The target was plasmid stabilization system protein ParE from Roseobacteraceae.

Target sequence: MRVVYLRSAAADLRWLRSYYGRVFPDGVPKARAAVRRMESLLLDNPFIGTATHRPEVRRLRIARTPFFVLYRPAPERIEILRVIDSRSLDSTIEAD

Starting antibody Fv, numbered sequentially along each chain: VH: QVQLQESGPGLVKPSETLSLTCAVSGYSISGGYWWGWIRQPPGKGLEWIGSINGEGITFYNPSLKSRVTISVDTSKNQFSLKLSSVTAADTAVYYCAGFDTDTFSFENWGQGTLVTVSS VL: QSVLTQPPSVSAAPGQKVTISCSGSSSNIGDYFVSWYQQLPGTAPKRLIYDDDDRPSGIPDRFSGSKSGTSATLGITGLQTGDEADYYCGTLGSKSLYVFGGGTKLEIK

This is the structural model for those sequences.
């Protein structure tokens, strides 16, 4: 079982990498470590995240960061759909 | 404020089933927490028994898994514990608690209820 | 069954400081985040620390947490008689959703 970032999540990550590289370069190693820990947690506990109103999509905070992932457990992989800043409310992601 | 309250018989005979209920108020049982049972034998430490979410997905302590059933009743905002084939070793204070997946910790605890297994 | 090892007891005088250790493995403390719980005599446990070193609202800053490798530490400064309690570490485990340490009795003398 492995973690796969879908195109929407990859775009989120490219934006975040560019932002942190300019604004908070000292935070990049800590953010990368937090993401790796989140990936390990999801591989061990695919259903640990909070259910959303979309039945297959779950939400989990990336610990020690303001970011959440939206993800979907699948038989052979964990699909990361989005990486979202919790300080930026996006009604299309939390609502149907 | 999330509040949890355990209820059930305080005395259970050996070989029977221990059955407890936790009532949750101030928060929906389907609201994203995992709901746990933790026990503490007199004078001893805490032991996690298992947890359930509002969808009915469960995790159990491997050492107890064969005897434990945790279930949720969303219409009553309650979850429950059944522990079968009890012995004196199952005498403990039983706590229910809410597990927050944002902090990966048990944030809110009930006051606990003592269950004694005795013939 | 204490997968996480804590000293059975520690003691200190009022106003002093103590540390309480919690030793685990790569598959629990090493991979996951540690929480600390206080249990005052005759009461339910209360969360003191989560995410290795974060304090919930209302917990004074004289309580602190840290982690190095597979060991975690709770620090308490400015000890008060009301701090006399049992203290438990807890974290996720590789084959269970959660595990607690064996507990440490803090005695204020």
């Amino acid at each position: 079982m492995r973690v796969v970032y879908l195109r929407s999540a990859a775009a989120d990550l490219r934006w975040l990498r560019s932002y942190y590289g300019r604004v908070f370069p000292d935070g990049v190693p800590k953010a990368r470590a937090a993401v790796r820990r989140m990936e390990s947690l999801l591989l061990d506990n695919p259903f640990i995240g909070t259910a959303t109103h979309r039945p297959e999509v779950r939400r989990l905070r990336i610990a020690r960061t303001p970011f959440f992932v939206l993800y979907r457990p699948a038989p052979e992989r964990i699909e990361i759909l989005r990486v979202i800043d919790s300080r930026s409310l996006d009604s299309t992601i939390e609502a149907d | 404020q999330v509040q949890l309250q355990e209820s059930g018989p305080g005395l259970v005979k050996p070989s029977e089933t221990l059955s407890l209920t936790c009532a949750v108020s101030g928060y929906s049982i389907s609201g994203g927490y995992w709901w746990g049972w933790i026990r503490q034998p007199p004078g001893k430490g805490l032991e996690w028994i298992g947890s359930i979410n509002g969808e009915g997905i469960t995790f159990y302590n491997p050492s107890l898994k064969s005897r434990v059933t945790i279930s949720v009743d969303t219409s009553k905002n309650q979850f429950s514990l059944k522990l079968s084939s009890v012995t004196a070793a199952d005498t403990a204070v039983y706590y229910c608690a809410g597990f927050d997946t944002d902090t990966f910790s048990f944030e809110n605890w009930g006051q606990g209820t003592l269950v004694t297994v005795s013939s | 069954q204490s997968v996480l090892t804590q000293p059975p007891s520690v003691s200190a005088a009022p106003g002093q400081k103590v540390t309480i250790s919690c030793s685990g493995s790569s598959s629990n403390i090493g991979d996951y985040f540690v929480s600390w719980y206080q249990q005052l005599p005759g009461t339910a446990p209360k969360r003191l620390i989560y995410d290795d070193d974060d304090r919930p609202s209302g917990i004074p800053d004289r309580f602190s947490g840290s982690k190095s490798g597979t060991s975690a530490t709770l620090g308490i400064t400015g000890l008060q008689t009301g701090d006399e309690a049992d203290y438990y570490c807890g974290t996720l485990g590789s084959k269970s959703l959660y595990v607690f340490g064996g507990g440490t009795k803090l005695e204020i003398k």

All structures and binding effects here were computed, and it would take experiments to confirm them.

## Candidate 1: VH F104L

Predicted binding after VH F104L was stronger. In CDR-H3, the phenylalanine had rested against target L41, in a helix, and L60, in a strand. Leucine kept the contact with L41 and gave up L60, so the gain did not come from touching more of the target. A smaller, more flexible hydrophobic side chain may simply have fitted this spot more comfortably. This candidate became the parent.

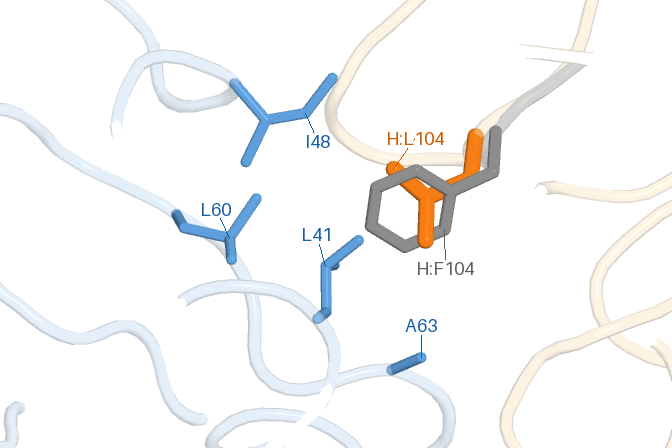
VH F104L with target L41, I48, L60 and A63; in the close-ups the old side chain is gray, the new one orange and the target's residues blue. Dashes in these pictures mark polar contacts in a single prediction; the discussion ignores those that don't recur across predictions.

## Candidate 2: VH E55R

All told, the VH E55R variant was predicted to bind far more weakly. The CDR-H2 glutamate had formed a salt bridge with target R58. With arginine there, the complex could not be modelled confidently, so no new contacts could be read. The likely cause was the charge reversal, which replaced an attractive pair with neighbouring positive charges. The parent kept E55.

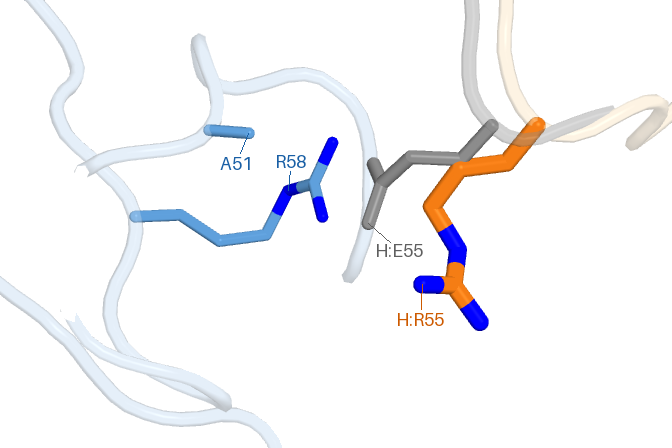
VH E55R beside target A51 and R58.

## Candidate 3: VH D102Y

With VH D102Y in place, the modelled antibody bound less well. In the parent, this CDR-H3 aspartate made a salt bridge with target R59 and a backbone hydrogen bond to target R61. Tyrosine preserved the backbone bond but offered R59 only a hydrogen bond. On a strand so rich in arginine, a neutral partner was probably a poor substitute for a negative charge. The mutation was dropped.

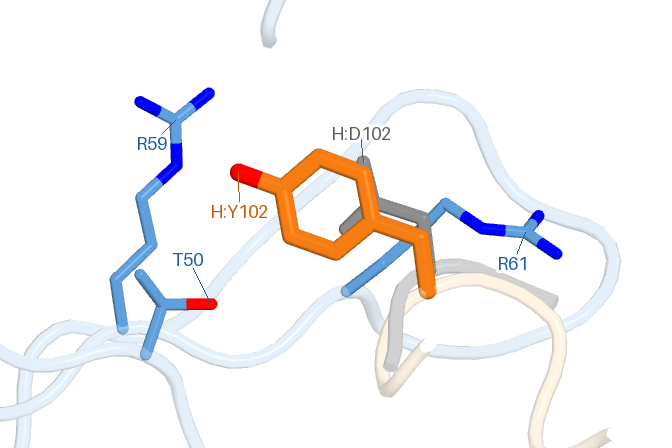
VH D102Y with target T50, R59 and R61.

## Candidate 4: VH D102S

VH D102S made the antibody a far weaker binder in the prediction. The aspartate's links to target R59 and R61 had no readable counterpart, because no reliable pose emerged. Serine and tyrosine both remove the charge, but serine is also short and may have been unable to reach R59 as tyrosine did. Together, these candidates suggested that the charge mattered, and D102 stayed.

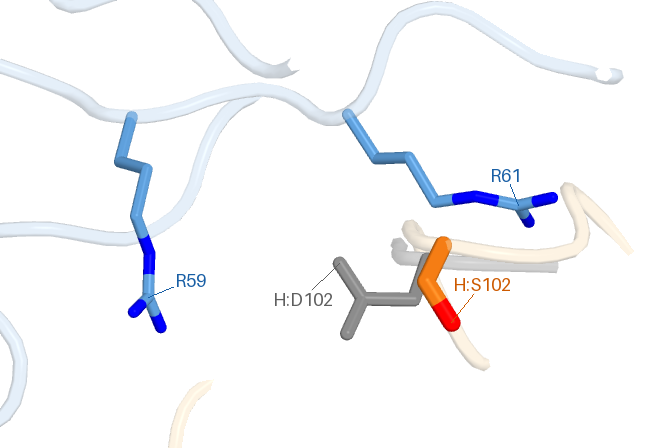
VH D102S near target R59 and R61.

## Candidate 5: VL D53Y

Judged against the parent, VL D53Y reduced computed binding. The CDR-L2 aspartate had been paired with R64, in a target loop, through a salt bridge. Tyrosine lay against that arginine instead. Aromatic rings can sit well against arginine, but here the packing apparently did not repay the lost electrostatic attraction. The aspartate was retained.

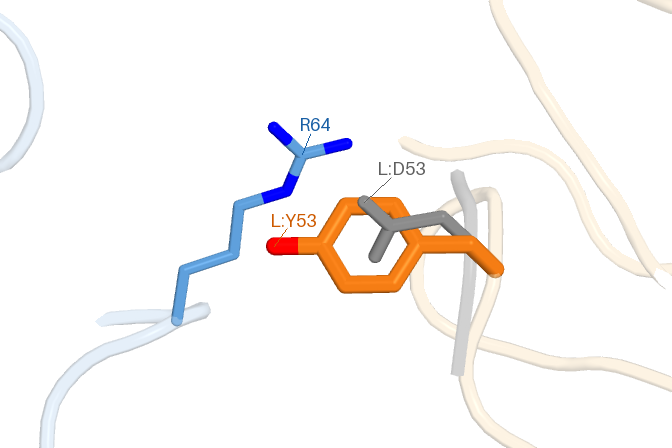
VL D53Y next to target R64.

## Candidate 6: VL L97F

The VL L97F mutation lowered predicted affinity. The CDR-L3 leucine had only grazed target N45 and I48, whereas phenylalanine made firmer contact with I48. That looked like a reasonable hydrophobic pairing, and the contacts did not explain the decline. One possibility was that the larger ring crowded neighbouring antibody residues. The parent was unchanged.

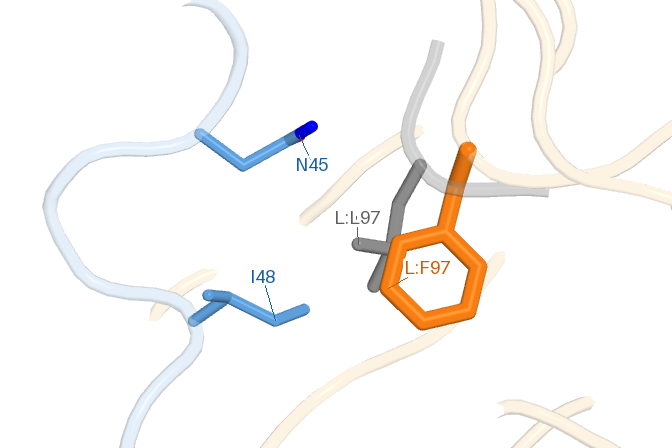
VL L97F with target N45 and I48.

## Candidate 7: VL I29D

Binding after VL I29D was computed to be stronger. Neither residue at this CDR-L1 position touched the target consistently, and the changes appeared elsewhere. In CDR-L3, VL L92 gained packing against target I48, VL S94 settled against target D44, and VL K95 formed a backbone-to-backbone hydrogen bond with D44. Meanwhile, VL Y32 lost its packing on target L41.

The benefit therefore seemed indirect. Replacing a hydrophobic residue may have shifted the light-chain loops, and the added negative charge may have suited the arginine-rich site. This candidate, carrying VH F104L and VL I29D, became the parent.

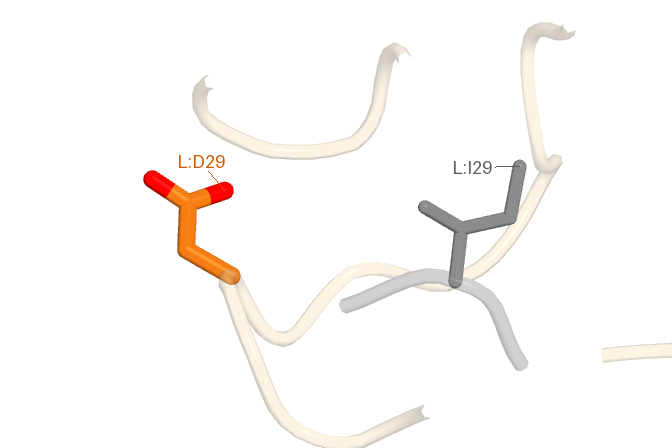
VL I29D, with the old binder laid onto the new pose and no target residue close enough to draw.

## Candidate 8: VL G93D

Overall, the VL G93D variant bound far more weakly in the model. The CDR-L3 glycine had made a backbone hydrogen bond to target N45, while aspartate held no lasting contact. The bond from VH W34 to the backbone of target I48 also disappeared, as did the backbone link between VL K95 and target D44. Glycine permits close approaches and backbone angles that other residues resist, so adding a side chain may have distorted the loop. G93 was kept.

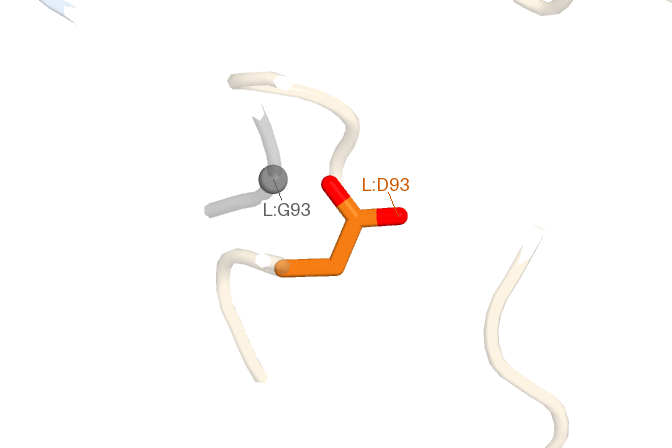
VL G93D, with no target residue near enough to be shown.

## Candidate 9: VH T101R

Carrying VH T101R, the antibody was expected to bind less well. The CDR-H3 threonine had packed against target I48 and hydrogen-bonded to T50. Arginine kept both interactions, adding packing on T50 and a bond to the I48 backbone. Elsewhere, VH L104 gained contact with I48, and VL D51 formed salt bridges with target R37 and R64.

However, VH W34 lost its own bond to the I48 backbone, and VH D102 lost its hold on target R59 and R61. The long, positive side chain seemed to have won its contacts at the expense of more valuable ones. It was not carried forward.

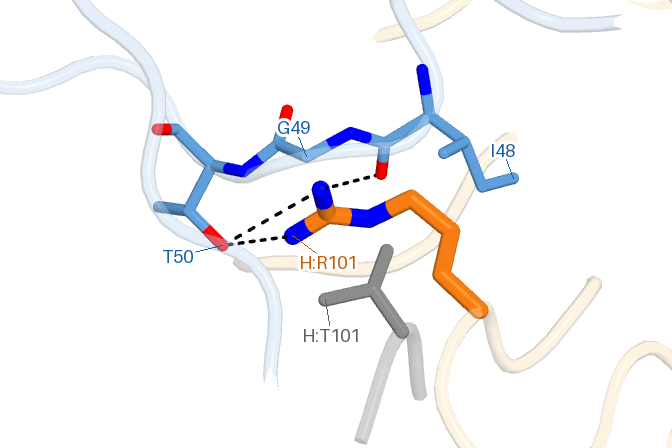
VH T101R alongside target I48, G49 and T50.

## Candidate 10: VL F33E

VL F33E rendered the antibody a far stronger predicted binder. The CDR-L1 phenylalanine had packed against target R37 and A63. Glutamate formed a salt bridge with R37 while lying against A63 and R64, which suggested that this space between arginines was better served by an acid than by a ring.

The surrounding contacts shifted too. VH W34 and VH F59 gained packing on target N45, and VL Y32 on R37. VL D51 lost a backbone hydrogen bond to R64, while VL D52 and VL D53 lost their salt bridges with R37 and R64, respectively. The mutation joined VH F104L and VL I29D in the new parent.

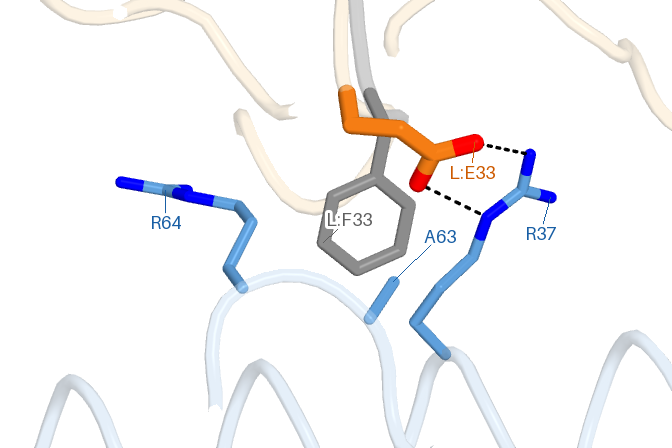
VL F33E with target R37, A63 and R64, the old binder laid onto the new pose.

## Candidate 11: VL L92E

Relative to the parent, the effect of VL L92E was a large reduction in modelled binding. The CDR-L3 leucine had packed against target L41 and made a backbone hydrogen bond to target R37. Glutamate still touched L41 but lost that bond. New contacts from VL D31 and VL E33 to R37, and from VL Y32 to the L41 backbone, did not compensate. Placing a charge against a hydrophobic residue probably carried a cost for shedding water, even with an arginine nearby. L92 remained.

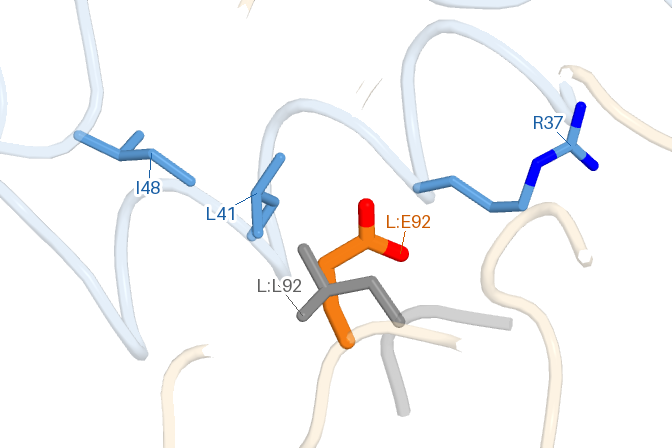
VL L92E among target R37, L41 and I48.

## Candidate 12: VH L104V

The VH L104V mutation sharply compromised predicted affinity. In this parent, the leucine only brushed target L41, I48 and A63, and valine made no consistent contact. VH W34 and VH F59 came off target N45, while VL Y32 moved from target R37 to L41 and D44. Taken with the earlier phenylalanine, this suggested a narrow preference for size and shape, with the ring perhaps too bulky and valine too short. Leucine was retained.

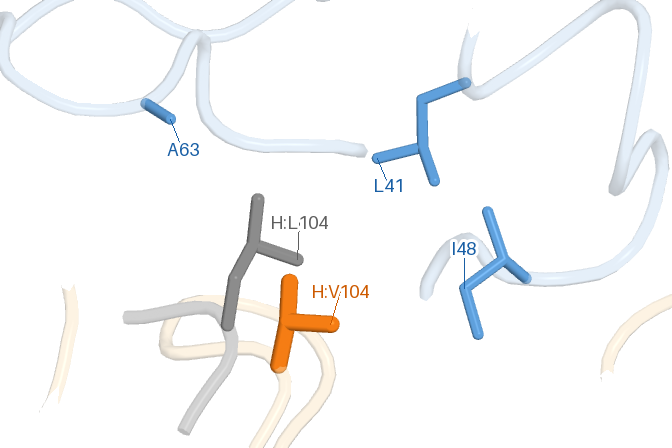
VH L104V with target L41, I48 and A63.

## Candidate 13: VL E33Y

Computed binding after VL E33Y was far weaker. Tyrosine packed against target R37, A63 and R64 but could not reproduce the glutamate's salt bridge with R37. VL D51 and VL D53 regained bonds to R64, while VH W34 left target N45 and VL Y32 left R37, partly restoring the arrangement seen with phenylalanine. Both aromatic residues had now fared much worse than glutamate, strengthening the inference that this position benefited from negative charge. E33 stayed.

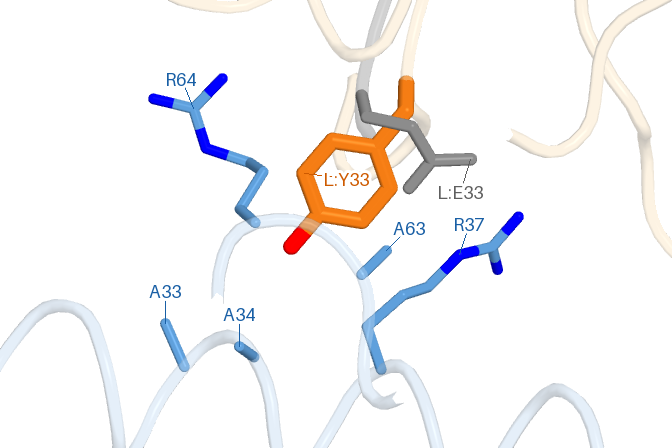
VL E33Y with target A33, A34, R37, A63 and R64.

## Candidate 14: VL D52L

On balance, the VL D52L variant was predicted to bind much more weakly. In the parent, this CDR-L2 aspartate formed a salt bridge with target R64, and leucine merely packed against it. VL D53 took up a salt bridge with R64 and VL D51 changed its hydrogen bonding to that residue, but VL Y32 lost contact with target R37. As at VL position 53, exchanging an acid for packing appeared to suit R64 poorly. The parent kept D52.

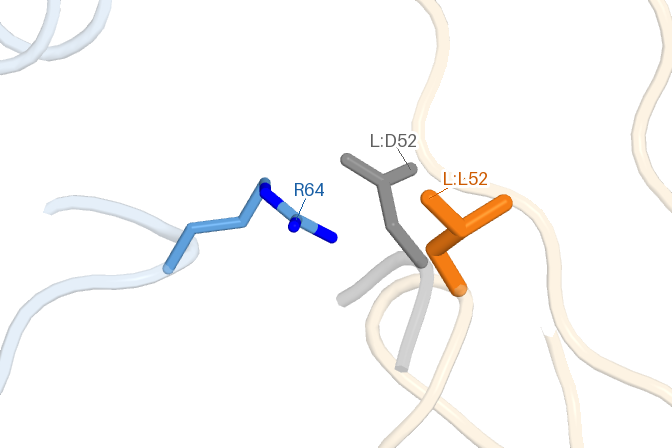
VL D52L beside target R64.

## Candidate 15: VL K95N

With VL K95N in place, the modelled antibody bound far less well. Both lysine and asparagine hydrogen-bonded to target D44 through their CDR-L3 backbone, so that contact did not explain the size of the loss. Further away, VH W34 and VH F59 lost their packing on target N45, and VL Y32 swapped target R37 for L41 and D44. Lysine's charge may have helped near the acidic D44, although no salt bridge was seen. The mutation was set aside.

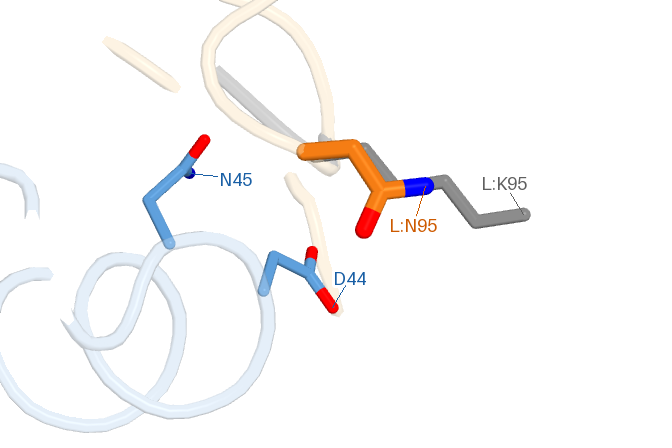
VL K95N with target D44 and N45, the old binder laid onto the new pose.

## Candidate 16: VL S96V

VL S96V left the antibody a weaker binder in the prediction. The CDR-L3 serine had made only glancing contact with target D44 and N45, and valine packed against both. At the same time, VL D51 lost its bond to the backbone of target R64, and VL L92 lost its backbone bond to target R37. A branched hydrophobic group may have suited these polar neighbours poorly and nudged the light chain out of position. Serine was kept.

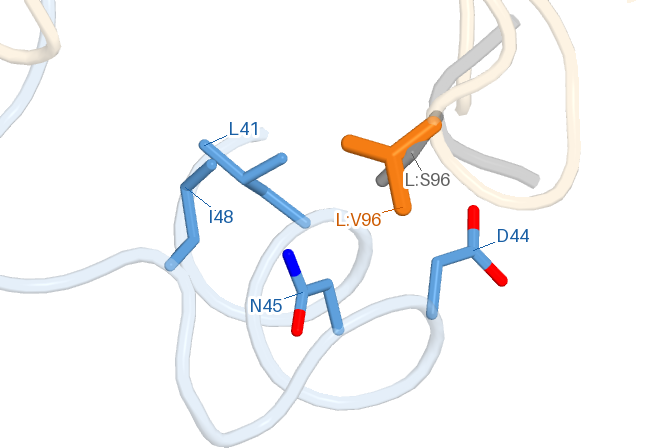
VL S96V near target L41, D44, N45 and I48.

## Candidate 17: VH G32S

Compared with the parent, VH G32S caused a large drop in computed binding. The CDR-H1 glycine had scarcely reached target T50, whereas serine pressed against it. VH W34 and VH F59 lost contact with target N45, VL Y32 gained contact with target L41, and the hydrogen bonding between VL D51 and target R64 changed. Even a small side chain may have been enough to alter the loop or tilt the antibody. G32 remained.

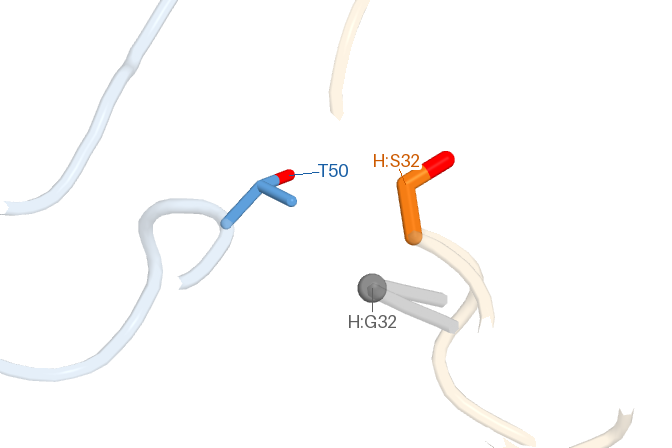
VH G32S next to target T50.

## Candidate 18: VL P56A

The VL P56A mutation left predicted affinity about the same. Neither proline nor alanine at this CDR-L2 position made sustained contact with the target, and the proline's rigidity did not appear to matter much. With no clear gain, the parent was retained.

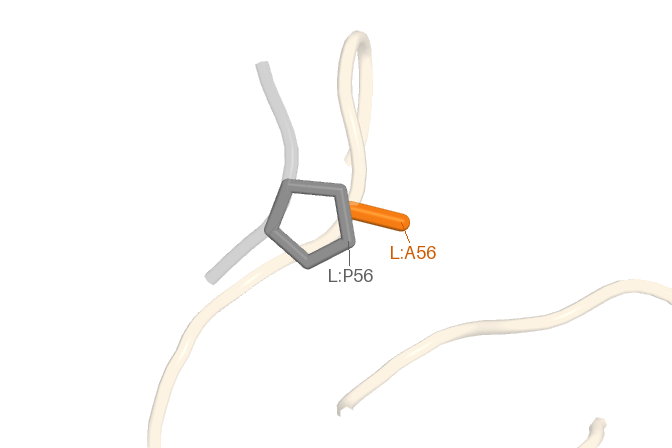
VL P56A, with no target residue within drawing distance.

## What the predictions favored

The best design combined VH F104L with VL I29D/F33E. It was predicted to bind far better than the starting antibody, with a confidently modelled interface.

Final sequence: VH: QVQLQESGPGLVKPSETLSLTCAVSGYSISGGYWWGWIRQPPGKGLEWIGSINGEGITFYNPSLKSRVTISVDTSKNQFSLKLSSVTAADTAVYYCAGFDTDTLSFENWGQGTLVTVSS VL: QSVLTQPPSVSAAPGQKVTISCSGSSSNDGDYEVSWYQQLPGTAPKRLIYDDDDRPSGIPDRFSGSKSGTSATLGITGLQTGDEADYYCGTLGSKSLYVFGGGTKLEIK

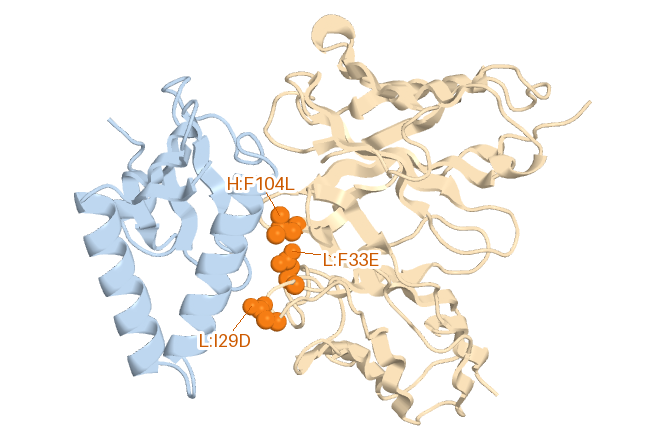
The whole final complex, with the target in pale blue, the binder in pale orange and the side chains that differ from the start as orange spheres.

Above all, the predictions favored acidic side chains facing the target's arginines. VH E55 paired with R58, VH D102 with R59, VL E33 with R37, VL D51 with R61 and VL D52 with R64. VL K67 remained near the like-charged R64, but was never mutated, so its cost was unknown.

The target's hydrophobic residues were met by uncharged side chains: VL L92 against L41, VH I57 against F47, and VH W34 and T101 against I48. VH W34 and F59 also covered target N45, and VL Y32 lay against target R37. Leucine was the best residue tried at VH 104, lysine outperformed asparagine at VL 95, and aspartate at VL 29 seemed to help indirectly.

The predictions argued against neutralizing or reversing the acids that faced arginines, placing a charge against target L41, and adding side chains at VH G32 or VL G93. They also disfavored the bulkier residues tried at VH 101, VL 96 and VL 97, where extra contact came with weaker modelled binding. The favored binder matched the target's positive charges, fitted its hydrophobic patch without crowding, and kept the glycines in its loops.